Engineer: The target is ribosomal RNA small subunit methyltransferase J from Gammaproteobacteria.

Target sequence: MSEQSSTLKFFQWQQAPLSIIELTEKFDWQQVNHQPTDELHALFEDDQLKLTIDGKTKISVDFAGGANAHRQKFGGGKGQAVAKAVGLNKGATPTVLDATAGMGKDAFVLASLGCKMTLVERQVPVYLMLEDGFRRALQSEELPWFSERMTVINNSSQNALQTAIDNKDEYDVVYLDPMFPHREKSAAVKKDMAIFQQFVGTDNDADELLPLAMQVATKRVVVKRPDYAPFLNGQTPSTQIKTKKNRFDVYVKAAMK

Starting minibinder: MDFDLEKDDGFNIEFKGKSYSPLDFKVNPDDGSVEVDPDVDISQDDAEEVVRLFQELLNEFFN

Structure prediction before any mutation:
């Protein structure tokens, strides 16, 4: 599925490595010599592909440096809940398809614990930031395991799962963290429960991922949800692991061993 | 505005030449106020601007 927003203006593109330039050209990003104002665009600086609107706040994906240091400093942690959900135990290092990878945070945690991760990201600008983060992580002496455990592809979750079914590719675990829409809330909206009840089943596109994931996974499907969300596809999980703000709904097919 | 920084904590955020994590900030869902980790060197005004702009960027991807 092609999106209108997948093509960005790319400022300072001359500073980027050839691999990044070629990726942006594959997706028809427009090389510009003046920085855009007041629109989403990309730039390359400080050896990073960055996205910004206003040129003041910039985002990037960085597995090897600052964001990783911040996670350690603030008790980022052991990833105990997500590790338990995917069935990590003594000696087990499952293969995991993260079908809704986003910025790769959960995948990085699982990979650091030994899992072999395949990440699927639909949004081209996010995918390219991930590829640039991968490029830098592959050069890091602090992440010697990265090349063996982290792979990313640009695809929709549905297409990636269907392709795996068609090719009979199997993963021990399929991990789903489907976007639950963020919406503005007010005190009045919180007190009108009838409106919320009418919208409980409106997330049907994400619901379709569960049956596909169940066909691909040989051991379990793990679904991360906000704690208030209904079960994906209305299916009751085998077990749940709750955290402070979220839960993991676990659909077990076989023992992880 | 309901903003879940924990979901999107894989980003490196750069503002005024300094790097931040989404985990450096918490948004109170009841009133939208921004709380900053006391160990992070940023003014309250800048923290509010960082959170606002980061949310705007995320809305461009996930609208």
């Amino acid at each position: 599925m092609s999106e209108q927003s997948s093509t960005l203006k790319f400022f300072q593109w001359q500073q980027a490595p050839l691999s990044i330039i070629e990726l942006t050209e594959k997706f028809d990003w427009q090389q510009v010599n003046h920085q855009p104002t007041d629109e989403l665009h990309a730039l390359f600086e400080d050896d990073q592909l960055k996205l910004t609107i206003d040129g003041k706040t910039k985002i990037s994906v960085d597995f090897a440096g600052g964001a990783n240091a911040h996670r350690q400093k603030f008790g980022g942690g052991k990833g105990q809940a997500v590790a338990k959900a995917v069935g990590l135990n003594k000696g087990a290092t499952p293969t995991v398809l993260d079908a809704t990878a986003g910025m790769g945070k959960d995948a990085f945690v699982l990979a650091s614990l030994g899992c072999k991760m395949t990440l699927v990201e639909r949004q081209v600008p996010v995918y390219l930031m991930l590829e640039d983060g991968f490029r830098r992580a592959l050069q890091s002496e602090e992440l010697p395991w990265f090349s063996e455990r982290m792979t990313v592809i640009n695809n929709s979750s549905q297409n990636a799962l269907q392709t795996a079914i068609d090719n009979k590719d199997e993963y021990d675990v399929v991990y789903l963290d489907p976007m639950f829409p963020h919406r503005e809330k007010s005190a009045a909206v919180k007190k009108d429960m009838a409106i919320f009840q009418q919208f409980v089943g409106t997330d049907n596109d994400a619901d379709e991922l569960l049956p596909l994931a169940m066909q691909v996974a040989t051991k379990r499907v793990v679904v991360k949800r906000p704690d208030y969300a209904p079960f994906l596809n209305g299916q009751t999980p085998s077990t749940q692991i709750k955290t402070k703000k979220n839960r993991f709904d676990v659909y077990v097919k076989a023992a992880m061993k | 505005m309901d903003f879940d920084l924990e979901k999107d904590d894989g980003f490196n955020i750069e503002f005024k030449g300094k790097s931040y994590s989404p985990l450096d900030f918490k948004v109170n869902p009841d009133d939208g106020s921004v709380e900053v980790d006391p160990d992070v060197d940023i003014s309250q005004d800048d923290a509010e601007e960082v959170v606002r702009l980061f949310q705007e960027l995320l809305n461009e991807f996930f609208n």

All structures and binding outcomes here are computed predictions, not measurements.

Does the binder swap F11Y leave binding better or worse?

Analyst: Neither; predicted binding is about equal. Tyrosine in this loop still rests against target I59 and M103, though it loses phenylalanine's contact with M129. F11 stays.

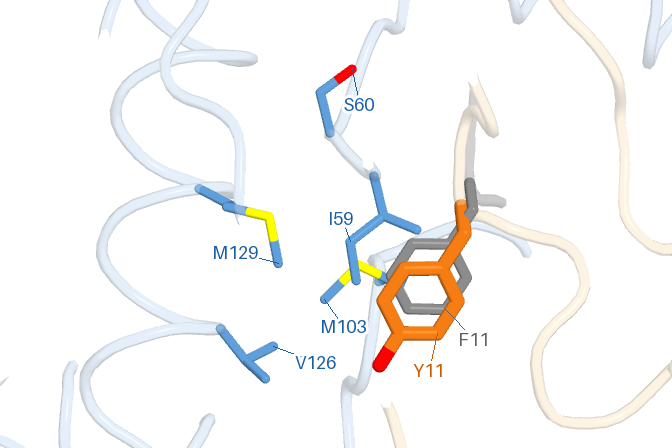
F11Y with target I59, M103 and M129, showing the old side chain in gray, the new in orange and target residues in blue. Here and below, any dashes link polar atoms that lie close in one sampled model; a bond that most other predictions lack is treated as absent in the text.

Engineer: With D8F, would you call the mutant a stronger or weaker binder?

Analyst: Much stronger, as modelled. Aspartate in this loop has no consistent partner, whereas phenylalanine nestles against target M103, F196 and F199. Binder F3 and L5 also reach target F196, and binder V27 meets target M193, although binder N12 loses a hydrogen bond to target S60. The ring probably covers a greasy surface poorly suited to a charge. D8F carries forward.

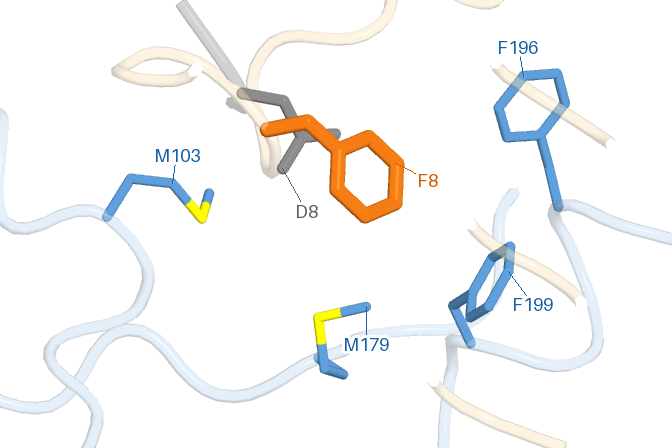
D8F with target M103, M179, F196 and F199.

Engineer: Where does D2L stand relative to the best design so far?

Analyst: Level with it in the predictions. Neither residue holds a contact from this loop position. The binder shifts, its E6 replaces its D4 in a salt bridge to target K245, and its L5 and E6 let go of target F196 and N246, respectively. This mutant is set aside.

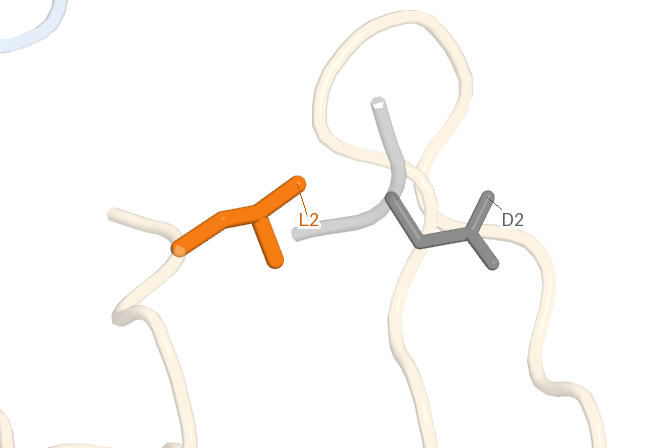
D2L, with the old binder overlaid on the new pose and no target residue near enough to draw.

Engineer: Does F61I weaken or strengthen binding?

Analyst: It strengthens predicted binding. On the binder's helix, phenylalanine touches target L40, L51, I59 and P125; isoleucine keeps only L40 and L51. Binder N59 also parts from target I195. A smaller hydrophobic side chain may fit more comfortably, but the contacts alone don't explain the gain. F61I is kept alongside D8F.

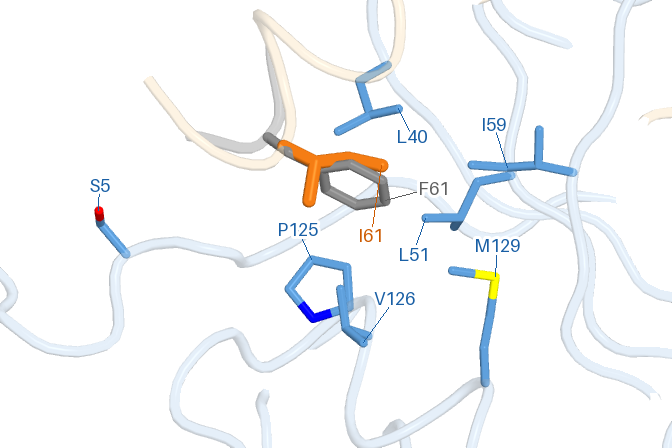
F61I with target L40, L51, I59 and P125.

Engineer: Does K7R/E14H compromise recognition of the target?

Analyst: No, modelled recognition is about the same. Arginine in the loop preserves lysine's salt bridge to target D177. On the strand, histidine gives up the salt bridge to target K50, but removes a negative charge near E45 and D46 and hydrogen bonds to Q48 and S60. These effects may cancel. Neither swap is kept.

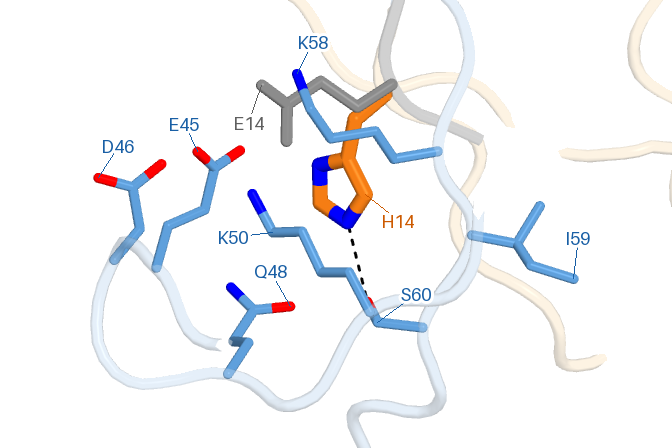
E14H with target E45, D46, Q48, K50, K58 and S60.

Engineer: Tell me whether K7D/E14T binds better or worse than the best design so far.

Analyst: Neither; computed binding is similar. Aspartate loses lysine's links to target D177, P178 and M179. Threonine drops both the attraction to target K50 and the repulsion from E45 and D46, while the backbone hydrogen bond to K58 survives. Binder E6 also switches its salt bridge from target K78 to K245. The pair is left out.

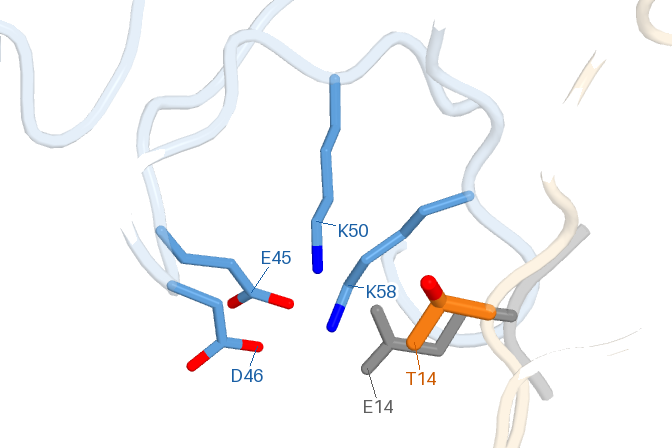
E14T with target E45, D46, K50 and K58.

Engineer: Would N59L make a stronger or weaker binder?

Analyst: Neither; it is predicted to be comparable. Asparagine on the helix only grazes target Q198, while leucine lies against F196 and F199, and binder F62 also reaches target F199. Why the added hydrophobic contact brings no gain is unclear. N59 stays.

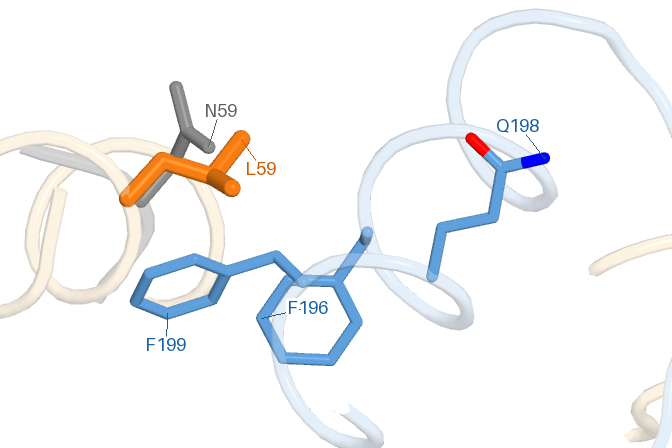
N59L with target F196, Q198 and F199.

Engineer: Where does the K16Q mutant stand?

Analyst: Level with the best design so far, as modelled. Both side chains merely brush target K56 from a binder loop, so the charge probably matters little. K16 remains.

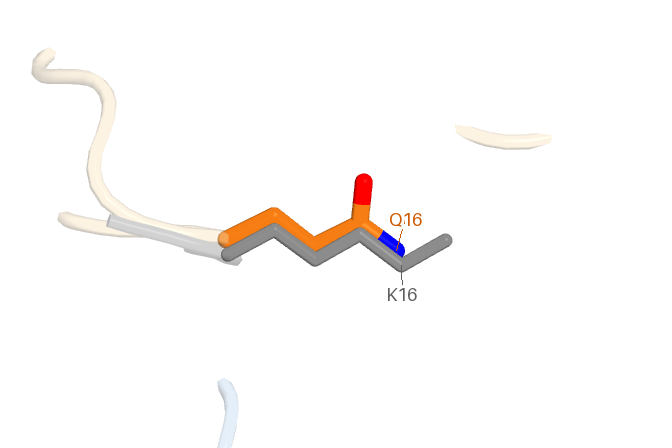
K16Q, with no target residue close enough to draw.

Engineer: Does G10W/S21Q weaken or strengthen binding?

Analyst: Neither; predicted binding holds steady. Both swaps lie in loops. Tryptophan presses against target G104, K105 and L130, where glycine makes only glancing contacts, and glutamine skims K105, where serine has no regular partner. The binder shifts, however, and its F8 and F11 leave target M103, possibly offsetting the new packing. Neither swap carries forward.

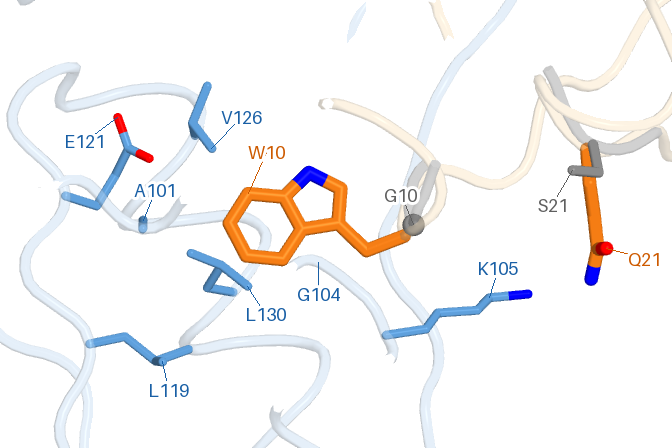
G10W/S21Q with target G104, K105, V126 and L130.

Engineer: Does F11I compromise recognition?

Analyst: No, it is expected to be largely unaffected. Isoleucine loses target V61 and M129 but, like tyrosine, keeps I59 and M103. That shared packing may be what this loop position needs, with or without a ring. F11 stays.

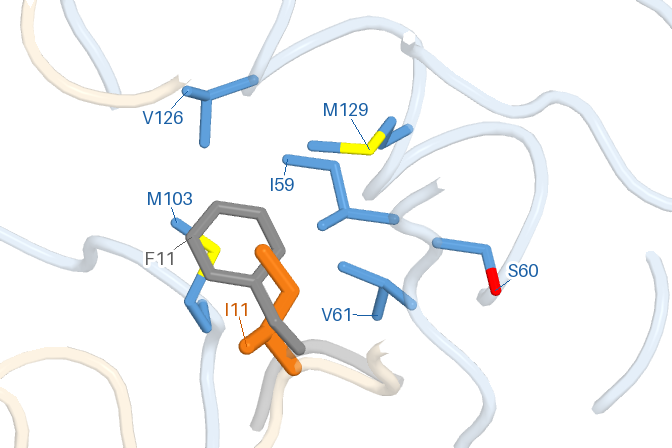
F11I with target I59, V61, M103 and M129.

Engineer: Does I61N leave binding better or worse?

Analyst: Far worse, by prediction. Isoleucine seats the helix against target L40 and L51, whereas asparagine hardly reaches L40, Q123 and P125. Binder K7 also loses its hydrogen bond to the backbone of target P178. Since phenylalanine and isoleucine both fare better, this patch probably needs a nonpolar partner; an amide is costly to remove from water without new hydrogen bonds. I61 is retained.

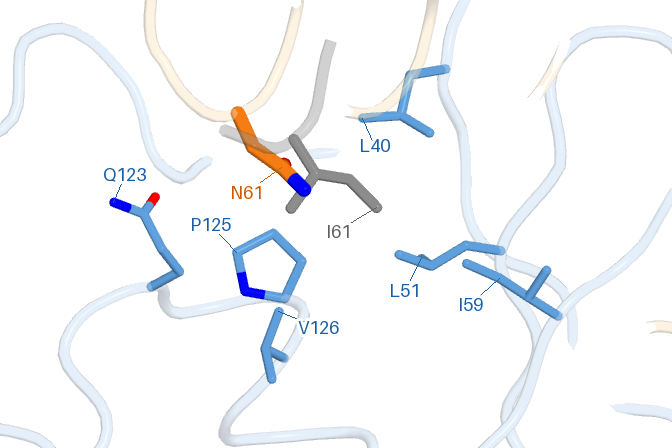
I61N with target L40, L51, Q123 and P125.

Engineer: Would you call N12R/E14T stronger or weaker?

Analyst: Neither; modelled binding is comparable. The pose moves and threonine again sheds glutamate's charge interactions, yet these strand positions keep their backbone hydrogen bonds to target S60 and K58. Pairing through the main chain likely explains their tolerance. Neither swap is adopted.

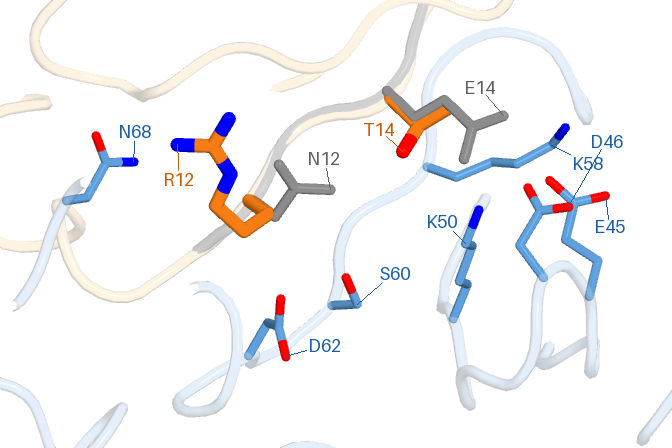
N12R/E14T with target E45, D46, K50, K58 and S60.

Engineer: How does D9Q/N12I compare with the best design so far?

Analyst: The predictions put them level. Glutamine in the loop leans on target K105 as aspartate does, and isoleucine preserves the strand's backbone pairing with target S60. With those contacts intact, the original side chains seem replaceable, but they stay.

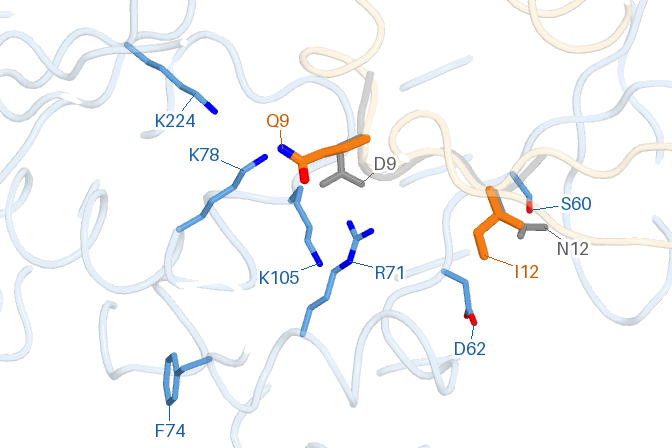
D9Q/N12I with target S60, D62 and K105.

Engineer: Does K7D alone weaken or strengthen binding?

Analyst: Neither; computed binding is steady. The loop loses its salt bridge to target D177, hydrogen bonds to the D177 and P178 backbone, and packing against M179, leaving faint contact with M103 and F180. Binder E6 again trades target K78 for K245. Lysine's interactions apparently contribute less than their appearance suggests. K7 remains.

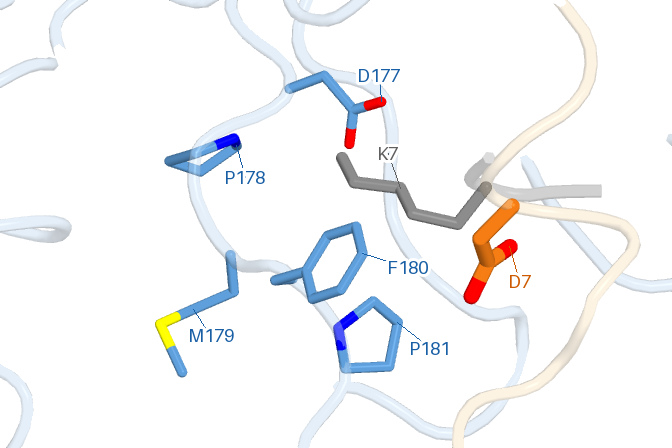
K7D with target D177, P178, M179 and F180.

Engineer: Does D2L/L53T compromise recognition?

Analyst: No, predicted recognition improves. Binder L2 now meets target F196, where aspartate has no stable contact. On the helix, L53 lies against target D54 and T57; threonine keeps the T57 contact and adds a hydrogen bond to it, plausibly suiting this polar loop. Binder E6 loses its salt bridge to target K78. D2L alone is neutral, but in a design without F61I, and L53T never appears alone, so neither gets sole credit. Both are kept.

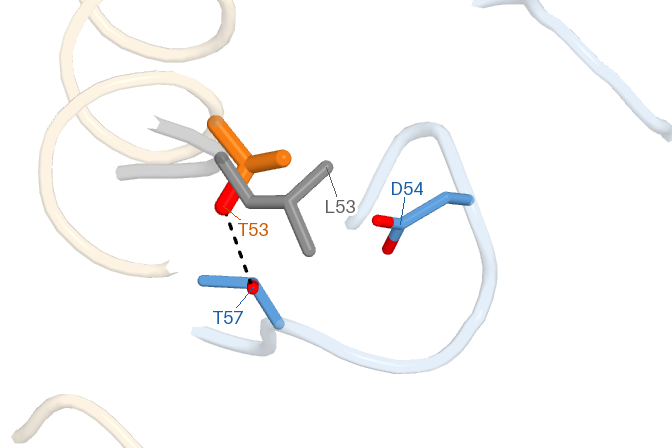
L53T with target D54 and T57.

Engineer: Which design is best overall?

Analyst: D2L/D8F/L53T/F61I, which has a confidently modelled interface and is predicted to bind far better than the start.

Its sequence: MLFDLEKFDGFNIEFKGKSYSPLDFKVNPDDGSVEVDPDVDISQDDAEEVVRTFQELLNEIFN

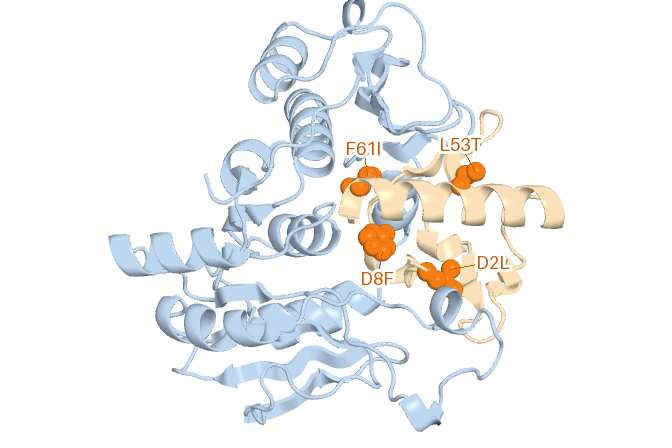
The final complex, with the target pale blue, the binder pale orange and the D2L/D8F/L53T/F61I side chains as orange spheres.

Engineer: What does this target want from a binder?

Analyst: The predictions most clearly favor a large hydrophobic side chain at binder position 8, beside target M103 and M179 in the final complex, and a compact hydrophobic one at 61, against target L40 and L51. They also favor leucine at 2, near target F196, together with threonine at 53, hydrogen bonded to target T57.

Binder position 11 covers target I59 and M103 about equally well with phenylalanine, tyrosine or isoleucine. Binder positions 12 and 14 pair with the target's backbone and accept varied side chains. Extra packing from binder position 10 or 59, or a salt bridge from 7, need not help. Above all, the predictions favor avoiding aspartate at 8 and a polar residue such as asparagine at 61.